Designing a minibinder against 5-hydroxyisourate hydrolase

A tyrosine stands out in the tail of the target, 5-hydroxyisourate hydrolase, beside strands that carry leucines and histidines. A 63-residue minibinder meets this surface with its second and third helices and the loop between them. All structures and binding effects here are computed, not measured in a laboratory.

Target sequence: MNTVSTHILDATSGAPATGVAVTLSADGTPLASGVTDADGRIGSFGDGPLEPGTYTLTFATGEYFDARGVESFYPEVVVTFRIPDGDRHFHVPLLLSPYAYSTYRGS

Starting binder: SILDKFEEILKDFPEEDQQIFFRIARRMIEAGDYSDEELEIGLRLLIQILEEEREIKEWKKNQ

Here is the predicted structure of the unmutated complex.
């Protein structure tokens, strides 16, 4: 049973990015969504196992910065990644700032 | 400790950027979602973000 989580940290303040809407999709079809909690986390998406394949996380980061009155460059962040055959957890964190971002695979 | 090496790397960064870095680093460590290797990668990426944001601010001043 493969699962996916994320953790968003706001590099402008050093605080978690709370209230960011994130959608998990496969082949352009939304499968699940969530909103980051007080610690900037979504611990899992959906209520079922993820089959092997290609998935996309879409982070509504522009709305996040807009709500805070912060000018930002990216209206959203879209990360496409592969889930291989197996039974593993995939942590996909986002280090977020107004004009830059980074992601990497966590566990 | 991993944070000790980053104290040396960041010594010439603005104090505000150092505070942001260590605030995030402590959260990543406390979360437990990261192996030591993943922490190293994430913390080096954070340094790049802090540098890019400072460069963008300077670029915007010159516009």
């Amino acid at each position: 049973m493969n699962t996916v989580s994320t953790h968003i940290l706001d590099a402008t303040s050093g605080a978690p990015a709370t209230g960011v809407a994130v959608t998990l999709s496969a082949d352009g079809t939304p499968l699940a969504s969530g909103v980051t909690d007080a610690d900037g986390r979504i611990g899992s998406f959906g209520d079922g196992p993820l089959e092997p394949g290609t998935y996309t996380l879409t982070f509504a980061t522009g709305e996040y910065f807009d709500a805070r009155g912060v000018e930002s460059f990216y209206p959203e962040v879209v990360v496409t990644f592969r889930i291989p055959d197996g039974d593993r957890h995939f942590h996909v964190p986002l280090l977020l700032s107004p004009y830059a971002y980074s992601t990497y695979r966590g566990s | 400790s991993i944070l000790d090496k980053f104290e040396e790397i960041l010594k010439d960064f603005p104090e505000e950027d150092q505070q942001i870095f260590f605030r995030i680093a402590r959260r990543m460590i406390e979360a437990g979602d990261y192996s030591d290797e993943e922490l190293e990668i994430g913390l080096r990426l954070l340094i790049q973000i802090l540098e890019e944001e400072r460069e963008i601010k300077e670029w915007k001043k010159n516009q």

Each round mutates the working design, the best binder so far. Target residues are labelled as such; all others are the binder's.

1. In helix 2, I20 rests on target A11, and I24 on target L9, A11 and G14. Would you expect I20T with I24Y to loosen the binder's hold? Prediction: No, the hold is about the same, and neither mutation is kept. T20 only grazes the target, while Y24 retains the old contacts and reaches target L95. A gain may be offsetting a loss.

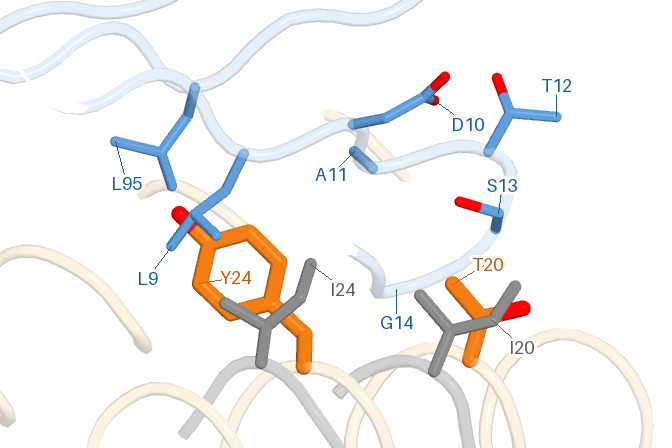
I20T and I24Y near target L9, A11, G14 and L95, with old side chains gray, new ones orange and target residues blue. Here and below, any dashes link polar atoms that lie close in one sampled model; the discussion ignores those that don't recur across predictions.

2. I20 touches target A11, the loop's D33 forms a salt bridge with target R41, and L46 in helix 3 brushes target A11 and L95. Do I20Y, D33K and L46I reduce the modelled hold? Prediction: Yes, it is reduced. No reliable pose emerges, though a lysine facing target R41 could replace attraction with repulsion.

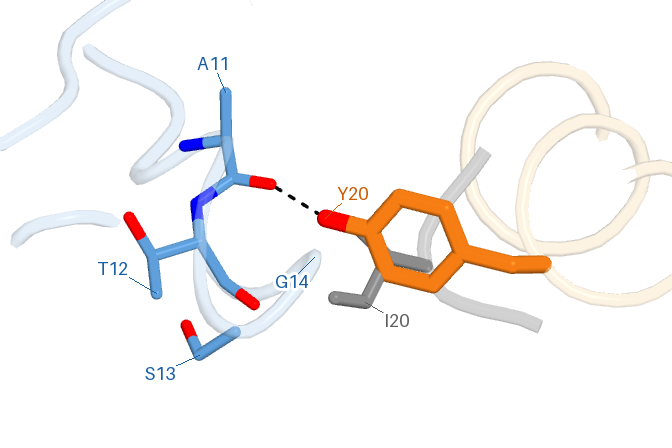
I20Y beside target A11, T12, S13 and G14.

3. R27 in helix 2 lies against target P16. In helix 3, L46 skims target A11 and L95, and I56 meets target Y99. In the model, do R27M, L46K and I56A tighten or loosen the complex? Prediction: They loosen it. The binder cannot be placed with confidence, so contacts offer no explanation.

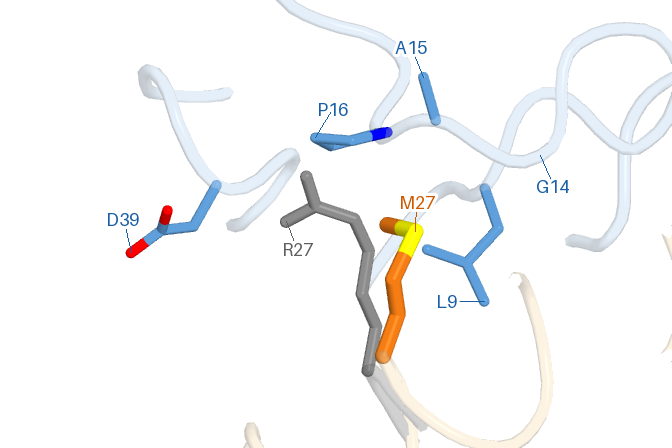
R27M near target L9, A15 and P16.

4. The loop's Y34 hydrogen-bonds to target H7 and H91 and lies against target H91, P93 and Y104. True or false: with Y34D, predicted binding falls below the working design's. Prediction: False; it binds far better, and Y34D is kept. D34 touches only target Y104, now with a hydrogen bond. D33 gains a backbone hydrogen bond with target S107, and R27 reaches target L9. The smaller residue may let the loop settle against the target's tail.

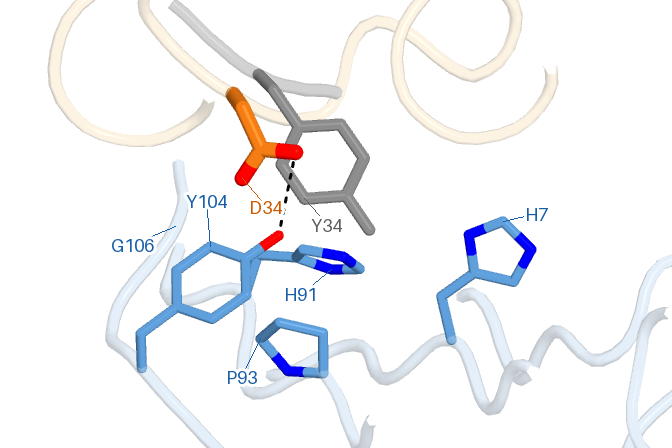
Y34D among target H7, H91, P93 and Y104.

5. G42 in helix 3 scarcely reaches target L95 and Y104. Should we worry about G42Y? Prediction: Yes, binding is expected to worsen greatly. Y42 presses on target P93, L95 and Y104, but the contacts just gained by R27 and D33 disappear. The ring probably props the surfaces apart.

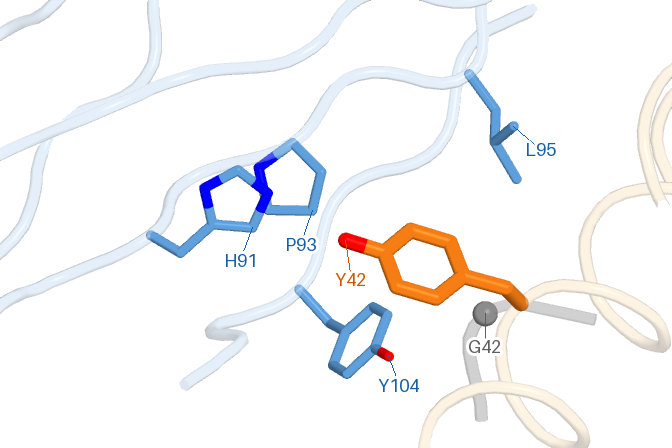
G42Y near target P93, L95 and Y104.

6. I24 covers target L9, A11 and G14, while D33 engages target R41, H91 and S107. Are I24T and D33I likely to harm binding? Prediction: Yes, likely very harmful. T24 holds only target L9, and I33 touches target H91 and S107 without the salt bridge or backbone bond. Either loss could matter.

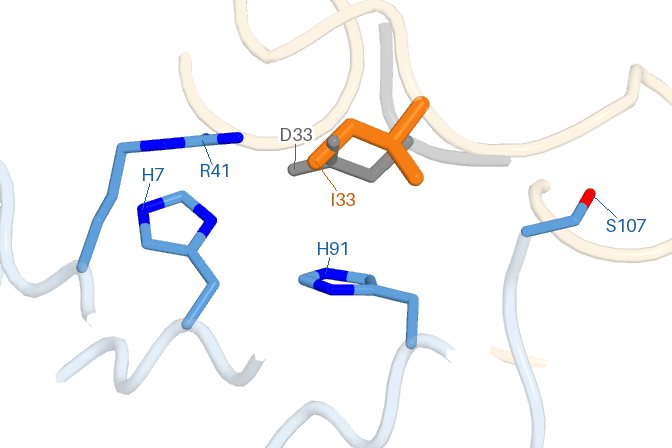
D33I near target R41, H91 and S107.

7. In helix 3, L45 rests on target S102 and Y104, Q48 has no lasting contact, and I49 meets target L95, Y101 and S102. Would you expect L45K, Q48P and I49V to loosen the hold? Prediction: No, they tighten it, and all three join the working design. K45 makes a backbone hydrogen bond with target S102, and V49 sits on target A100 and Y101. L46 now rests on target L95, and E52 on target A100. Proline often bends helices, so this one may have shifted, but no single mutation can take the credit.

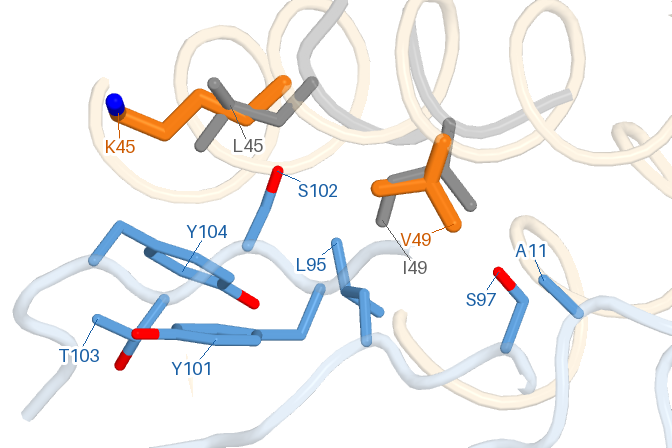
L45K and I49V near target L95, Y101, S102 and Y104.

8. R27 touches target L9 and P16 and hydrogen-bonds to the backbone of target G14. E38 in helix 3 touches target G106 and hydrogen-bonds to target S107. Do R27L and E38R reduce the modelled hold? Prediction: No, it becomes firmer, and both are kept. L27 covers target L9, A15 and P16, a nonpolar patch that plausibly suits leucine. R38 hydrogen-bonds to the backbone of target R105 despite their like charges, and S35 gains a backbone bond with target G106. Either mutation could be responsible.

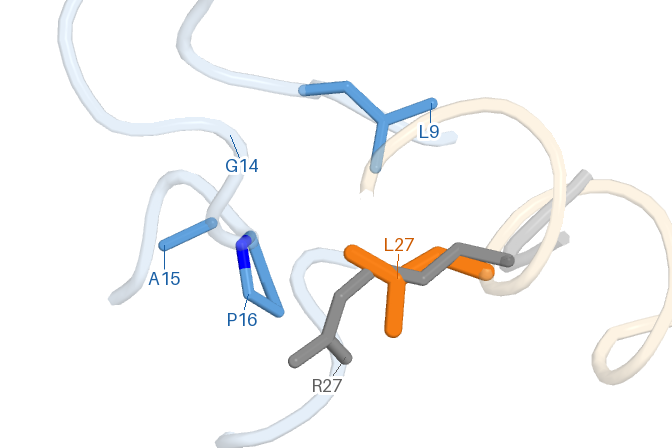
R27L beside target L9, G14, A15 and P16.

9. R38 contacts target R105 and G106, while L50 in helix 3 grazes target A11. In the model, do R38K and L50I tighten or loosen the complex? Prediction: They loosen it. Both new residues make much the same contacts, and S35 trades its bond with target G106 for one with target S107. These shifts do not clearly explain the decline.

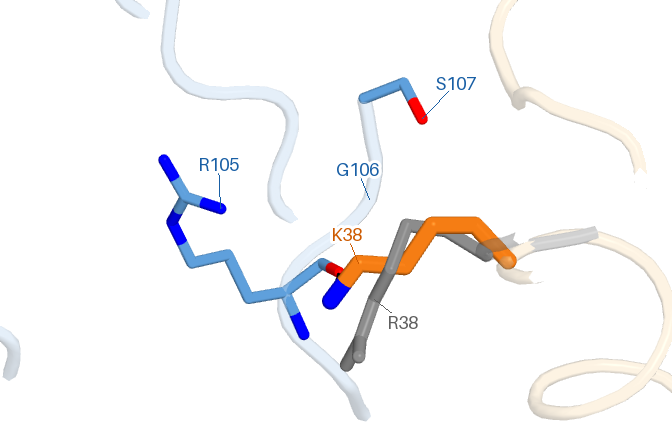
R38K beside target R105, G106 and S107.

10. I24 sits on target L9, A11 and G14, K45 on target S102 and Y104, and I56 on target Y99. True or false: with I24W, K45I and I56K, predicted binding weakens. Prediction: True, it binds far less well. With no dependable pose, the cause stays open.

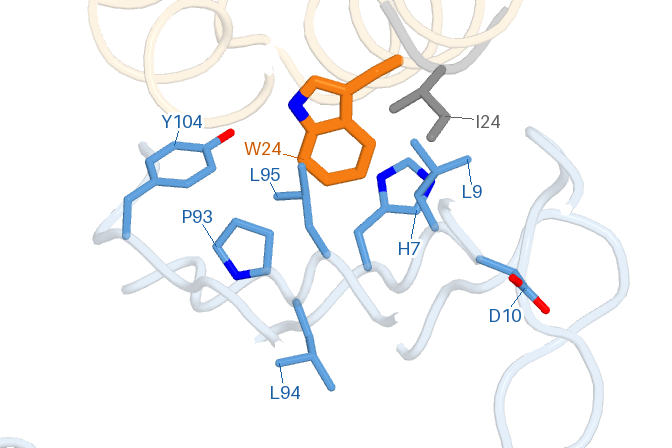
I24W near target L9, P93, L95 and Y104.

11. D33 pairs with target R41 and touches target H91, while D34 hydrogen-bonds to target Y104. Should we worry about D33T with D34Q? Prediction: No, they seem to leave binding alone, and the working design stands. T33 hydrogen-bonds to target H91, and Q34 keeps the bond to target Y104. The salt bridge appears replaceable when other polar contacts are available.

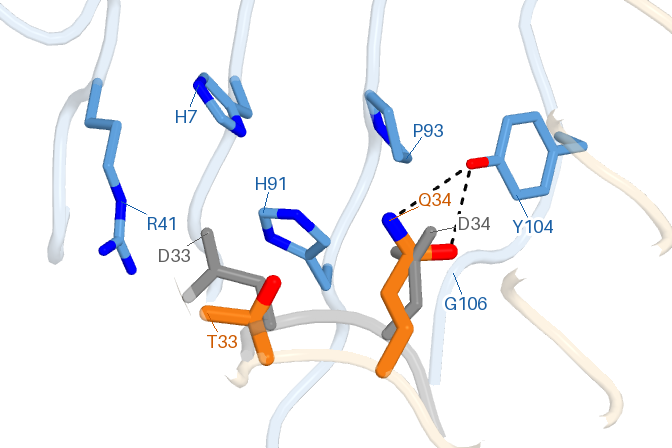
D33T and D34Q near target R41, H91 and Y104.

12. I24 nestles against target L9, A11 and G14. Is I24H likely to harm binding? Prediction: Yes, likely very harmful. H24 keeps those contacts and hydrogen-bonds to the backbone of target D10 and A11, but S35 and K45 lose their backbone bonds to the target. Tyrosine was tolerated here alongside I20T, so polarity is a likelier problem than size alone.

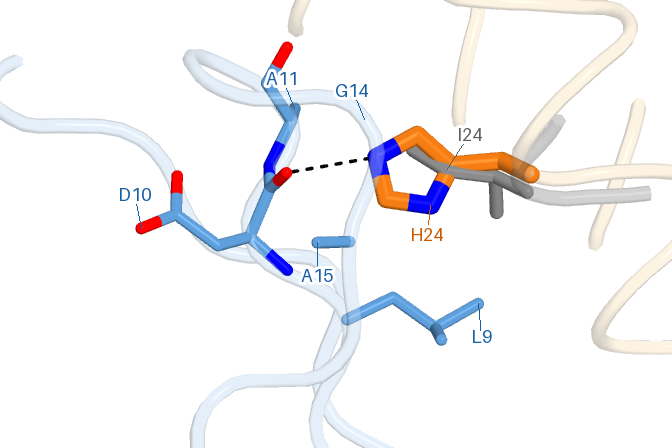
I24H beside target L9, D10, A11 and G14.

13. G42 makes only glancing contact with target L95 and Y104. Would you expect G42I to loosen the hold? Prediction: Yes, it loosens greatly. I42 meets target Y104, while D34 loses that residue and D33 comes away from target H91. As with tyrosine, the added bulk seems to displace the loop.

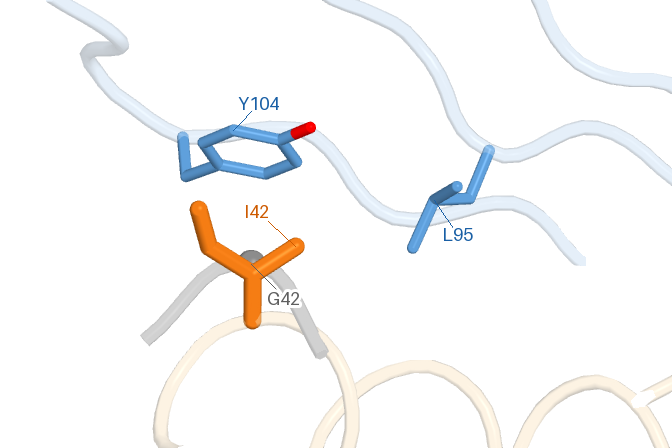
G42I beside target L95 and Y104.

14. R38 engages target R105 and G106, G42 lies near target L95 and Y104, and L46 rests on target L95. Do R38V, G42A and L46V reduce the modelled hold? Prediction: Yes, it is much reduced. V38 lacks the bond to target R105, A42 touches target Y104, and V46 stays on target L95. D33 loses target R41 and H91. Even alanine may crowd position 42, though its effect is not isolated.

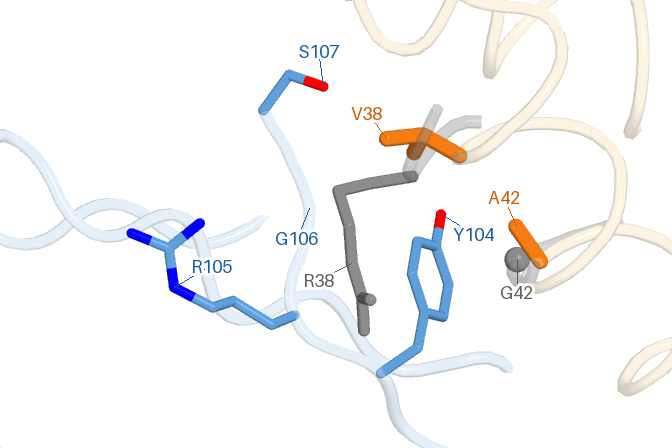
R38V and G42A near target Y104, R105, G106 and S107.

15. L50 lightly brushes target A11. In the model, does L50K tighten or loosen the complex? Prediction: It loosens it. K50 hydrogen-bonds to the backbone of target A11, but I20 and I24 lose that alanine, and D33 loses its salt bridge. The lysine may disturb more useful packing than it adds.

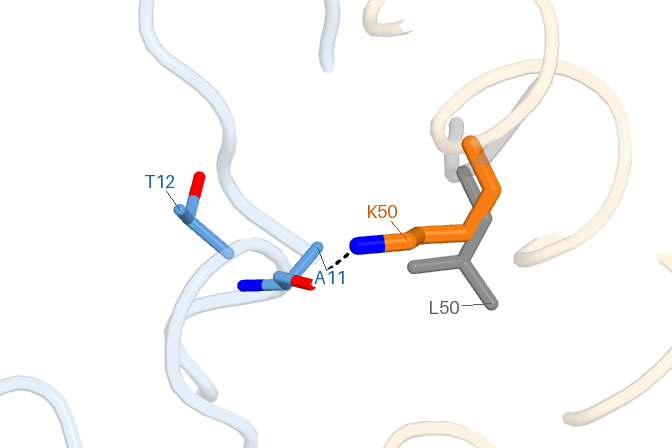
L50K beside target A11 and T12.

16. I24 touches target L9, A11 and G14, and its helix neighbour M28 touches target L9. E53 in helix 3 skims target T12, S97, P98 and Y99. True or false: with I24V, M28I and E53A, predicted binding weakens. Prediction: True, it binds less well. I28 still meets target L9 and A53 remains marginal, but V24 no longer covers target A11, which may contribute.

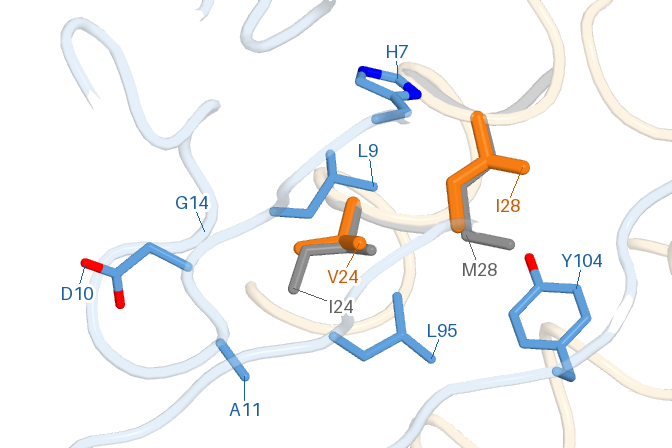
I24V and M28I near target L9, A11 and G14.

17. I24 lies on target L9, A11 and G14, M28 on target L9, and E52 in helix 3 on target A100. Should we worry about I24K, M28Y and E52W? Prediction: Yes, binding is expected to be far worse. No trustworthy pose results, though placing a charge against the nonpolar patch is one plausible cause.

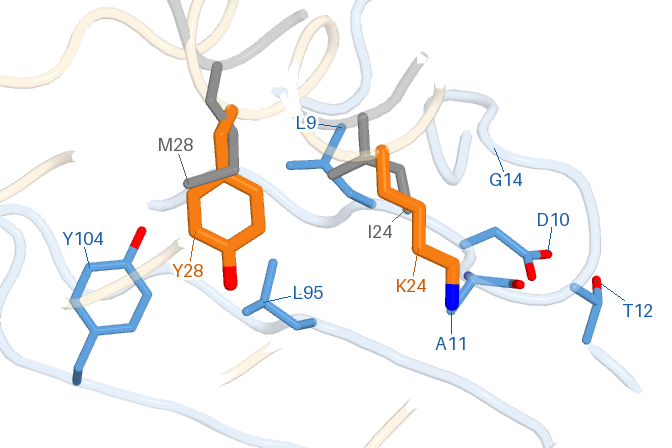
I24K and M28Y laid onto the earlier design's pose, near target L9, A11, L95 and Y104.

The best design overall comes from round 8. It carries R27L, Y34D, E38R, L45K, Q48P and I49V, has a confidently modelled interface, and is predicted to bind far better than the start.

Final binder: SILDKFEEILKDFPEEDQQIFFRIARLMIEAGDDSDERLEIGLRKLIPVLEEEREIKEWKKNQ

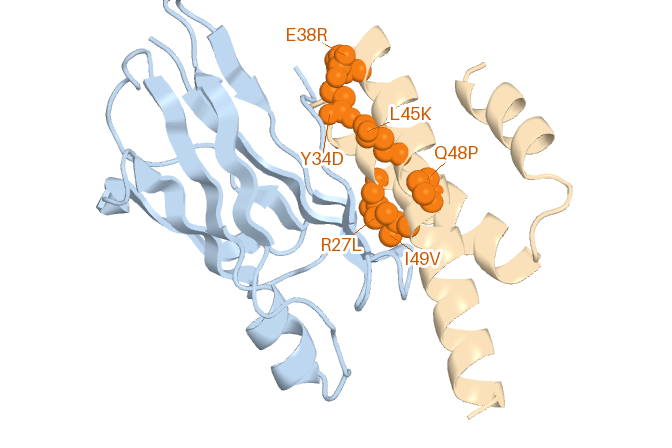
The whole final complex, with the target pale blue, the binder pale orange and side chains that differ from the start as orange spheres.

On helix 2, the predictions favor nonpolar side chains, with I20, I24, L27 and M28 covering the patch around target L9, A11 and P16. In the loop, they favor a polar residue at 34 that hydrogen-bonds to target Y104, the clearest single gain, and a polar partner at 33 for target R41 or H91. On helix 3, they favor glycine at 42, with R38 and K45 hydrogen-bonding to target R105 and S102, and L46 and V49 resting on the target's strands. Support for L27, R38, K45, P48 and V49 comes only from combined mutations.

The predictions argue against bulk at 42, histidine and probably other strongly polar residues at 24, and lysine at 50. On this target, a new contact can cost more than it gives when it unsettles the existing ones.